# Antibody Fv substitutions against a pyridoxamine 5'-phosphate oxidase N-terminal domain-containing protein

Target, pyridoxamine 5'-phosphate oxidase N-terminal domain-containing protein: MSSLDSILKNSLSQASPHTKEVYSQNPLTANEVIELANSRVLTLAATVRPDGRPHLSPTDLVVVDGVFYLGVDMSMARYRNLRQNPAVTVMLADGWKRQAILEGNADFLDMKSETARGVLEAQKKKYGWVTDALAEFRPAKAFTWKTK

Starting Fv, numbered sequentially along each chain: VH: DVQLQESGPSLVKPSQTLSLTCSVTGDFMGRFDLSWIRKFPGNRLEYMGYVEFDGETEYNPSLKSRISITRDTSKNQYYLDLNSVTTEDTATYYCANSGRYYWGQGTLVTVSA VL: DIVLTQSPATLSVTPGNSVSLSCRASQSPGIAFHWYQQKSHESPRLLIKATDFLMSGIPSRFSGSGSGTDFTLSINSVETEDFGMYFCQQSYDGSSTFGGGTKLEIK

Folding the sequences together gives this model.
């Protein structure tokens, strides 16, 4: 049982009746979420500005050994936002066909670590570029949808 | 391939506003943040600032009082306005994405009376 | 801002020899330290990101190293196409500054 399997199950069981009705129709499995995250689909990150306003921007996302990582350049607002508030929501969208909304926290890696080196190689392989910071993203809630 | 191209006047008079456009074509996947960088005579580079996907900006503090960077995502264009220019603003101006993987060819702007 | 000082200003080298270009920061930028090449009449080109991460399409004869305030770009067996300007840049914590450049020229 993966932690993502538990997150998907618990998110629905604890949701409001309306949310449960909407997101229980055609959910993604944990494996399907990972497969979507490994795709080059539209990936957005919502972070919290210092004044509490939402910030939304496209982001790099890679999965290494079942763990999600965000690529973040230190020059960007997303870096500053995550430094003062680790809360982040990630949306993966393959158009209208498949979507995943992952709510959780992200914490920066030690960029000299072996973990960070491996994540940078995965980022380079997926996107052809790298960032000068990386954050481990840990979902706590997930809501997913697909068409059939 | 992604291509960036600067355009605008090559000559601007002192005290006027320098206005440049960066046009982006090709497959610019996943990164809509755009920076402006200039290269002075003598090969000194200066980061000027950037604009994010959502329109938020960050500027070099030395320029903050007179710089404006904006975008029109429907045209895939980004704009630089630098107010109250002097001869010290003579430089080659480049646009580049935030990660600096793609650069325009640069455009020389001379500020002289 | 973090001031970057590149040395030497000019480096003359015979093709086939190896060189190292130095960049010293006034305070540590962590790993947010990058290297660019700019050939005559061309735009800058990112060679190395995050201290030592070689960009796709850049020959393996280029490498970066450093920690603290001292950073080095190494070119093993310089080729004629490598001549031009080299700039270091830091992007620590939202700032961005460039070094003054090193001109690599044929001896």
């Amino acid at each position: 049982m993966s932690s993502l399997d538990s997150i998907l199950k618990n998110s629905l069981s604890q949701a409001s009746p309306h949310t449960k009705e909407v997101y229980s129709q055609n959910p993604l499995t944990a494996n399907e979420v990972i497969e979507l995250a490994n795709s080059r689909v539209l990936t957005l990150a919502a972070t919290v500005r210092p004044d509490g306003r939402p910030h939304l921007s496209p982001t790099d996302l890679v999965v290494v050994d079942g763990v999600f990582y965000l690529g973040v350049d230190m020059s960007m607002a997303r870096y500053r936002n995550l430094r003062q508030n680790p809360a982040v929501t990630v949306m993966l969208a393959d158009g209208w066909k498949r979507q995943a909304i992952l709510e959780g926290n992200a914490d920066f890696l030690d960029m000299k670590s072996e973990t960070a080196r491996g994540v940078l190689e995965a980022q380079k392989k997926k996107y052809g570029w790298v960032t000068d910071a990386l954050a481990e993203f840990r979902p706590a809630k997930a809501f997913t949808w697909k068409t059939k | 391939d992604v291509q960036l191209q600067e355009s605008g006047p090559s000559l601007v008079k002192p005290s006027q506003t320098l206005s440049l456009t960066c046009s982006v074509t090709g497959d610019f996947m996943g990164r809509f943040d755009l920076s402006w960088i200039r290269k002075f005579p003598g090969n000194r580079l200066e980061y000027m600032g950037y604009v994010e996907f959502d329109g938020e900006t960050e500027y070099n503090p030395s320029l903050k009082s007179r710089i404006s960077i904006t975008r029109d995502t429907s045209k895939n264009q980004y704009y630089l306005d630098l107010n109250s220019v002097t001869t010290e603003d003579t430089a080659t101006y480049y646009c580049a994405n935030s990660g600096r993987y793609y650069w325009g060819q640069g455009t020389l702007v001379t500020v002289s009376a | 801002d973090i001031v970057l000082t590149q040395s030497p200003a000019t480096l003359s080298v015979t093709p086939g020899n190896s060189v190292s270009l130095s960049c010293r920061a006034s305070q540590s930028p962590g790993i947010a330290f990058h290297w660019y090449q700019q050939k005559s009449h061309e735009s800058p080109r990112l060679l190395i990101k995050a201290t030592d991460f070689l960009m796709s399409g850049i020959p393996s004869r280029f490498s970066g190293s450093g920690s603290g305030t001292d950073f080095t770009l190494s070119i093993n067996s310089v080729e004629t196409e490598d001549f031009g300007m080299y700039f270091c840049q830091q992007s620590y914590d939202g700032s961005s500054t460039f070094g003054g450049g090193t001109k690599l020229e044929i001896k």

All structures and outcomes described here were predicted by computation, and none was measured experimentally.

## The heavy-chain loops

The heavy-chain mutant H:E52M was predicted to bind far worse than the starting design, which remained the baseline. (H: and L: mark the binder's heavy and light chains; unprefixed residues are the target's.) H:E52, in CDR-H2, had hydrogen-bonded to H55 and the backbone of A77. The mutant could not be placed reliably on the target, so its contacts were unknown, but methionine probably could not replace the carboxylate's polar interactions.

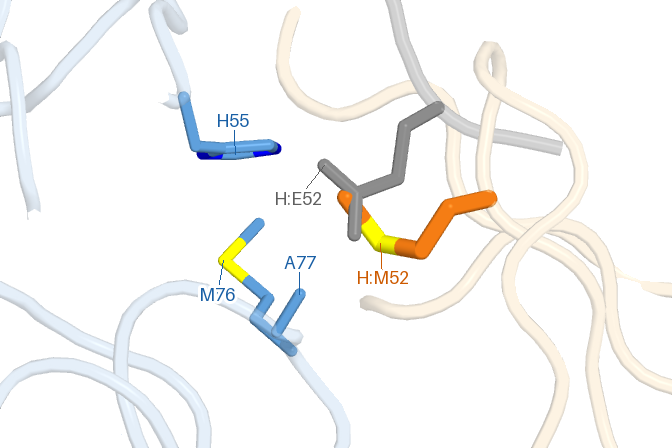
H:E52M near H55, M76 and A77, with the old side chain in gray, the new one in orange and target residues in blue. Throughout, dashed lines are the polar contacts of just the one model drawn; the text goes by what most predictions agree on, which may be fewer bonds.

H:R31L with H:Y101H gave a better predicted binder and became the baseline. In CDR-H1, H:R31 had formed a salt bridge with D60 and rested against W129, whereas leucine made no persistent contact. In CDR-H3, H:H101 reached W129, which the tyrosine had not done consistently, and H:Y102 joined it there. L:G94 lost a backbone hydrogen bond to M74. Aromatic packing around W129 may have outweighed the losses, although neither substitution was tested alone.

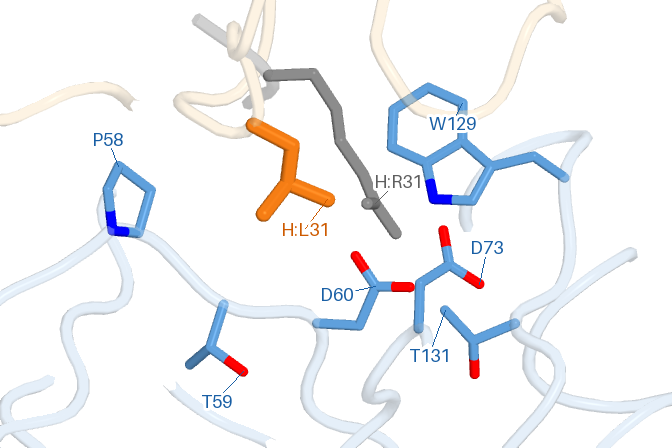
H:R31L, shown with P58, T59, D60, D73, W129 and T131.

Combining H:L31I, H:E52W and L:Y92F produced a far poorer predicted binder, and the baseline was kept. H:I31 gained packing against P58, and L:F92 grazed M74 much as the tyrosine had. H:W52 lay against M76 and A77 but lacked the glutamate's hydrogen bonds. Given the H:E52M result, their loss was the likeliest cause, though this mutant did not isolate it.

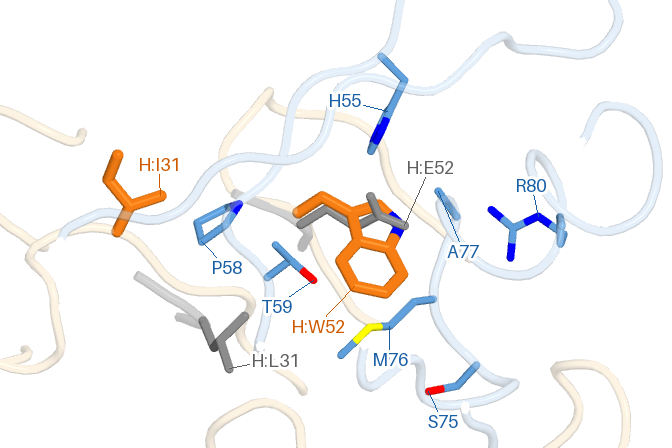
H:E52W and H:L31I among H55, P58, T59, S75, M76, A77 and R80.

The CDR-H2 pair H:Y50T and H:D54R was predicted to bind worse and was not retained. The shorter threonine lost the tyrosine's hydrogen bond to the S75 backbone. H:D54 had formed a salt bridge with R49, while the arginine, now sharing that residue's charge, only skimmed R49, H55 and L56. The H:E52 bond to A77 and L:A50 packing on D132 also disappeared, although L:G94 regained its bond to M74. The polar losses plausibly explained the decline.

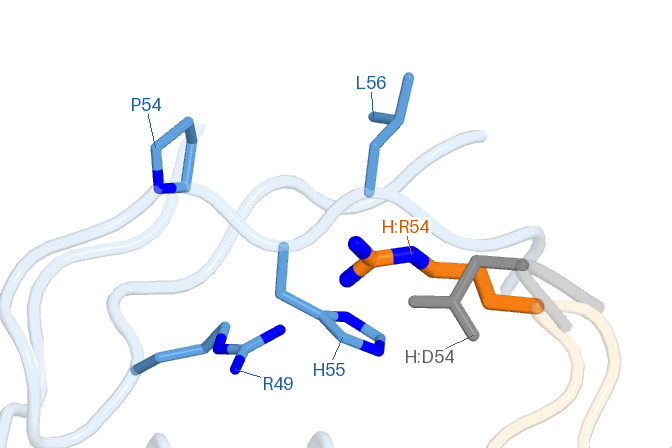
H:D54R beside R49, P54, H55 and L56.

## CDR-L2 and CDR-L1

With L:F53R, the Fv was predicted to bind far worse, so the baseline stood. The CDR-L2 phenylalanine had lain across L120, E121, K124 and V130. Arginine kept only L120 and V130, and the neighboring salt bridge from L:D52 to R117 broke. This surface appeared to favor a broad, neutral ring over a flexible cation placed near K124 and R117.

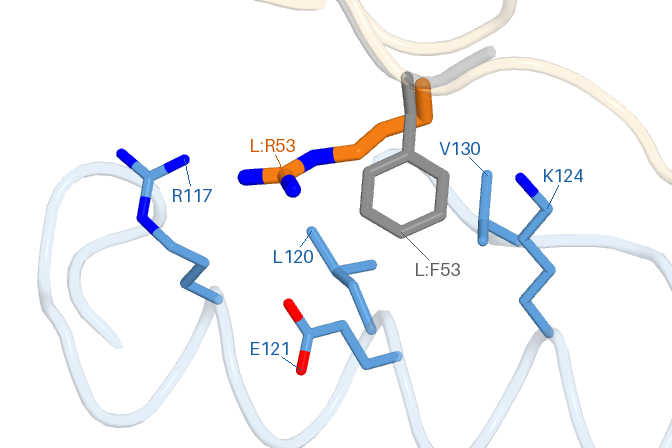
L:F53R with R117, L120, E121, K124 and V130.

L:I31Y was predicted to bind better and was carried forward. The CDR-L1 isoleucine had packed against M111, and tyrosine kept that contact while extending to K112. Its larger ring probably covered more of this loop, where methionine and the aliphatic stem of lysine both offer nonpolar surface.

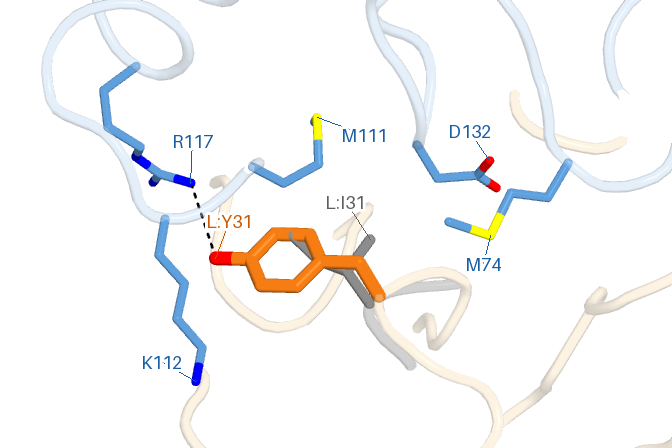
L:I31Y with M74, M111, K112, R117 and D132.

## CDR-H3 and the loops around S75 and W129

A better predicted binder resulted from H:S98R, H:Y102S and L:M55L together, and it replaced the baseline. H:S98 had scarcely reached D73, whereas the long arginine hydrogen-bonded to the S75 backbone and packed against M76. H:S102 gave up the tyrosine's contact with W129, but L:L55 settled against that ring, where methionine had made only glancing contact.

The Fv also shifted on the target. H:F53 gained packing with S57, L:Y31 with D132 and L:K49 with W129. Meanwhile, H:Y50 and H:E52 lost their bonds to the S75 and A77 backbones, and L:H34 left D132. With so much rearranged, the gain could not be assigned to one substitution.

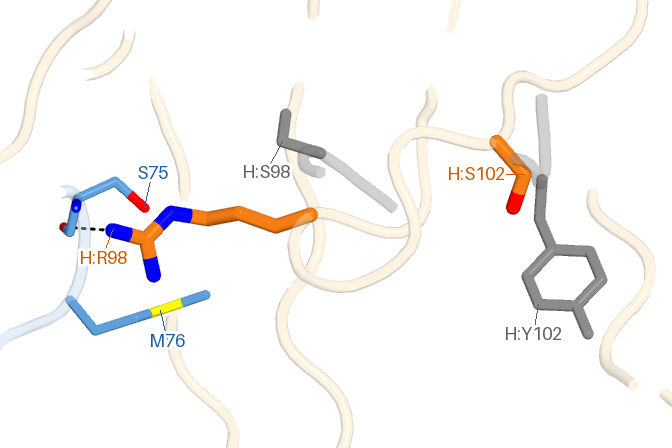
H:S98R and H:Y102S near S75 and M76, with the old binder superimposed on the new pose.

## CDR-L3 and the surrounding loops

L:Y92R was predicted to bind about as well as the baseline and was not adopted. The CDR-L3 tyrosine had packed against M74 and Y79 and hydrogen-bonded to R83. Arginine retained only M74, and the salt bridge between L:D93 and R83 was lost. The contacts did not explain the unchanged outcome, unless those with Y79 and R83 contributed little.

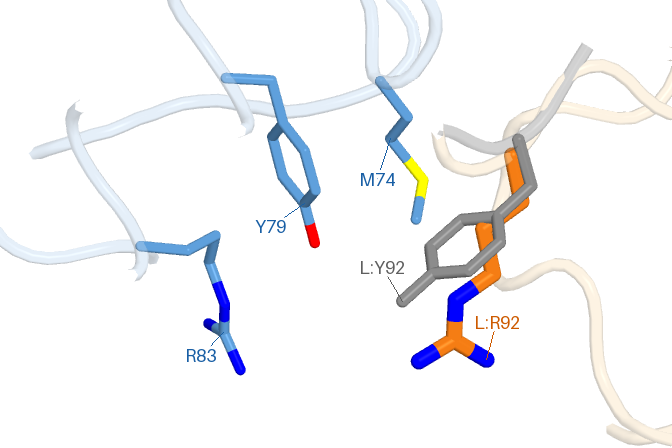
L:Y92R beside M74, Y79 and R83.

Predicted binding was similarly unchanged by H:F53I, and the baseline stayed. The CDR-H2 phenylalanine had rested on S57, while isoleucine only brushed P58. H:L31 lost its packing against P58, and H:R98 gained packing against S75. An aromatic ring seemed dispensable beside this strand.

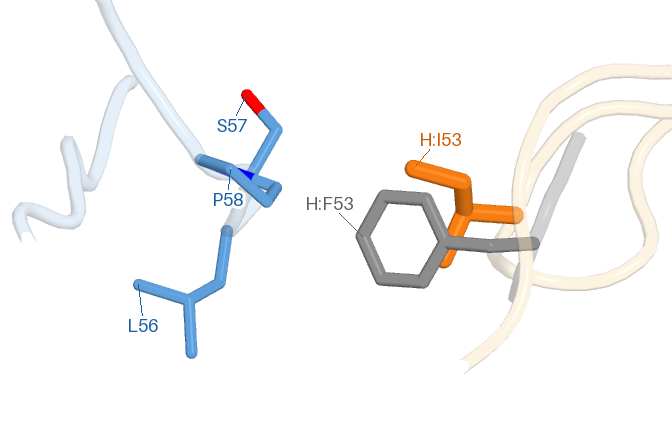
H:F53I next to L56, S57 and P58.

The mutant carrying H:E52K, L:P29I and L:F53L was a far poorer predicted binder and was discarded. No reliable binding arrangement emerged for it. In the baseline, H:E52 lay loosely near H55, A77 and R80, L:P29 grazed M74, and L:F53 packed against K124, W129 and V130. Lysine may have been repelled by R80, and leucine may have covered less surface than the ring. Both ideas fit the earlier results at these positions, but the three effects could not be separated.

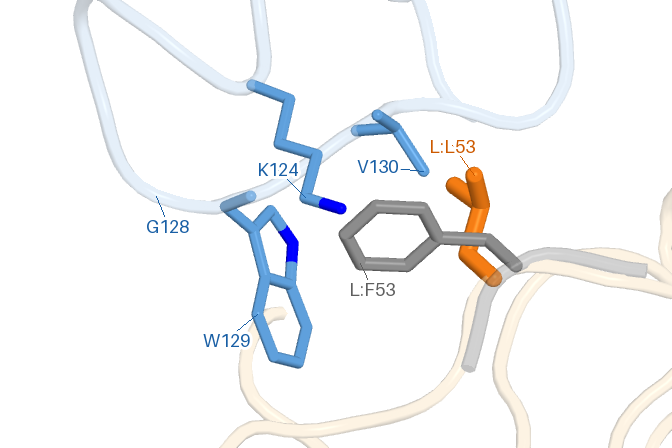
L:F53L near K124, G128, W129 and V130, with the mutant superimposed on the earlier design's pose.

Together, L:L54K, L:Y92R and L:G94S were predicted to bind neither better nor worse, leaving the baseline in place. Neither residue at L:54 touched the target consistently, and serine at L:94 made only marginal contact, like the glycine. L:R92 again kept M74 alone. L:D93 lost its backbone bond to M74, its packing against R80 and its salt bridge with R83, which suggested that this edge of the interface was tolerant.

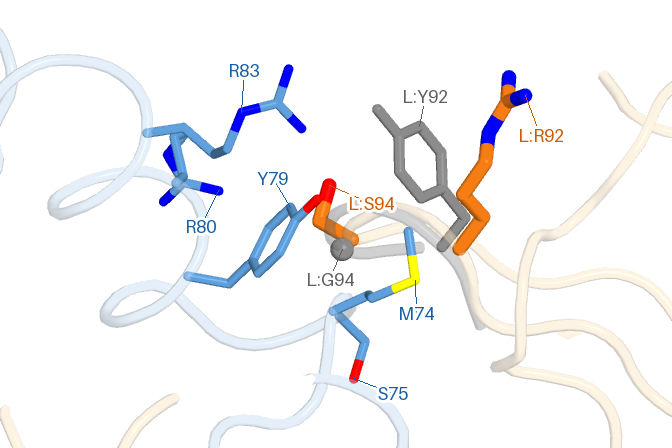
L:Y92R and L:G94S with M74, S75, Y79, R80 and R83.

The combination of L:Y31N, L:S91D and L:Y92K was a comparable predicted binder and was not taken forward. Asparagine kept D132 but lost M111 and K112, and lysine kept only M74. L:D91 replaced a backbone hydrogen bond to S75 with packing and brought a negative charge close to D132. L:A32 also left D132, and L:D93 left R80. These seemingly unfavorable changes did not account for the neutral result, which argued against a strict need for a ring at L:31.

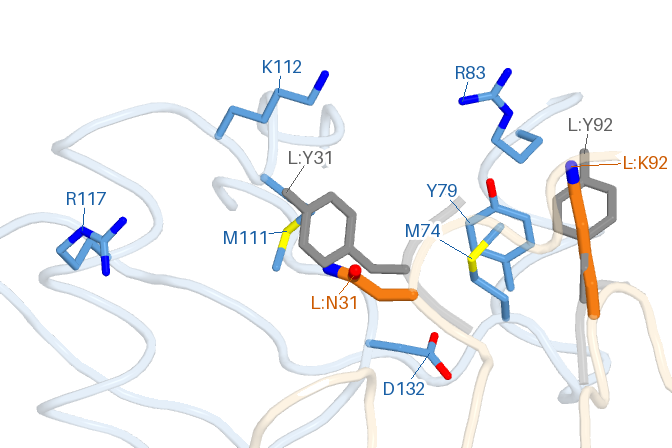
L:Y31N and L:Y92K with M74, Y79, R83, M111, K112, R117 and D132.

L:G94V made no clear difference to predicted binding, so the baseline was retained. Glycine had lain at the fringe of M74, S75 and R80, whereas valine packed against R80. L:D93 switched its salt bridge from R83 to R80, and H:R98 gained packing against S75. Trading one arginine partner for another may have left little net change.

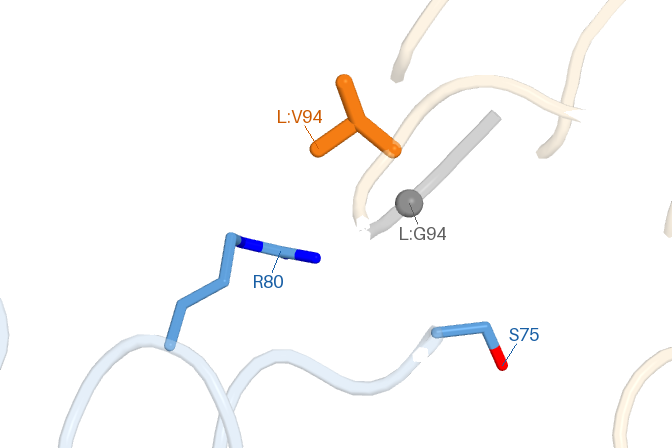
L:G94V near S75 and R80.

H:F53Y, L:Y31W and L:L55I yielded a mutant predicted to bind much like the baseline, which again stayed. H:Y53 exchanged packing on S57 for a hydrogen bond to the L56 backbone. L:W31 covered M111, K112 and D132 as tyrosine had, and L:I55 remained against W129, while L:D93 lost its salt bridge with R83. These conservative substitutions apparently filled much the same roles as their predecessors.

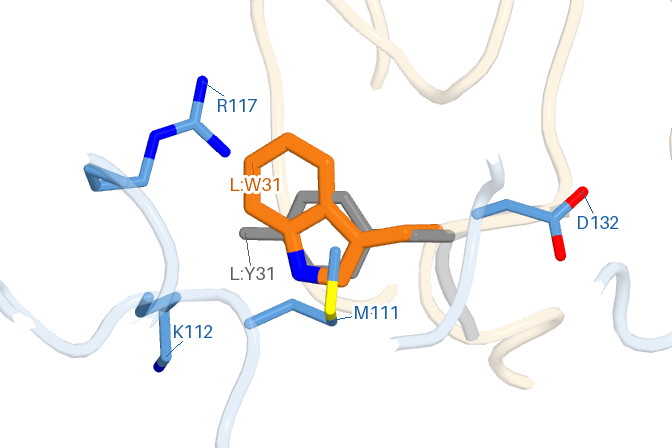
L:Y31W with M111, K112, R117 and D132.

## The complete interface

The best design carried H:R31L, H:S98R, H:Y101H, H:Y102S, L:I31Y and L:M55L. It was predicted to bind far better than the starting Fv, and its interface was modelled with confidence.

Final sequence: VH: DVQLQESGPSLVKPSQTLSLTCSVTGDFMGLFDLSWIRKFPGNRLEYMGYVEFDGETEYNPSLKSRISITRDTSKNQYYLDLNSVTTEDTATYYCANRGRHSWGQGTLVTVSA VL: DIVLTQSPATLSVTPGNSVSLSCRASQSPGYAFHWYQQKSHESPRLLIKATDFLLSGIPSRFSGSGSGTDFTLSINSVETEDFGMYFCQQSYDGSSTFGGGTKLEIK

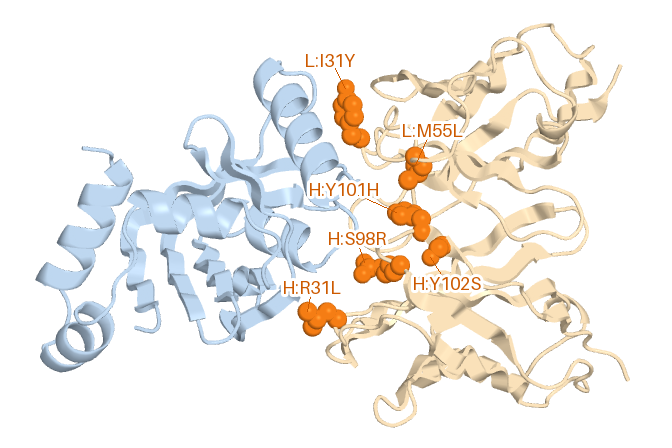
The final complex, with the target in pale blue, the binder in pale orange and side chains that differ from the start as orange spheres.

The predictions favored phenylalanine at L:53, against K124, W129 and V130, and glutamate at H:52, near H55, A77 and R80. Every mutant altering either was predicted to bind far worse, even after the glutamate's contacts had loosened. Tyrosine was preferred to isoleucine at L:31, beside M111 and K112, although other residues were tolerated there in combination.

The favored design also placed a long hydrogen-bond donor, H:R98, at S75 and M76, and an aliphatic side chain, L:L55, against W129. Complementary charges paired H:D54 with R49, L:D52 with R117 and L:K49 with D73, though none was tested alone. H:53, L:54, L:92 and L:94 accepted substitutions without predicted gain. The predictions argued against replacing H:E52 with a nonpolar or basic residue, against a cation at L:53 and, less certainly, against shortening H:Y50 or reversing the charge facing R49.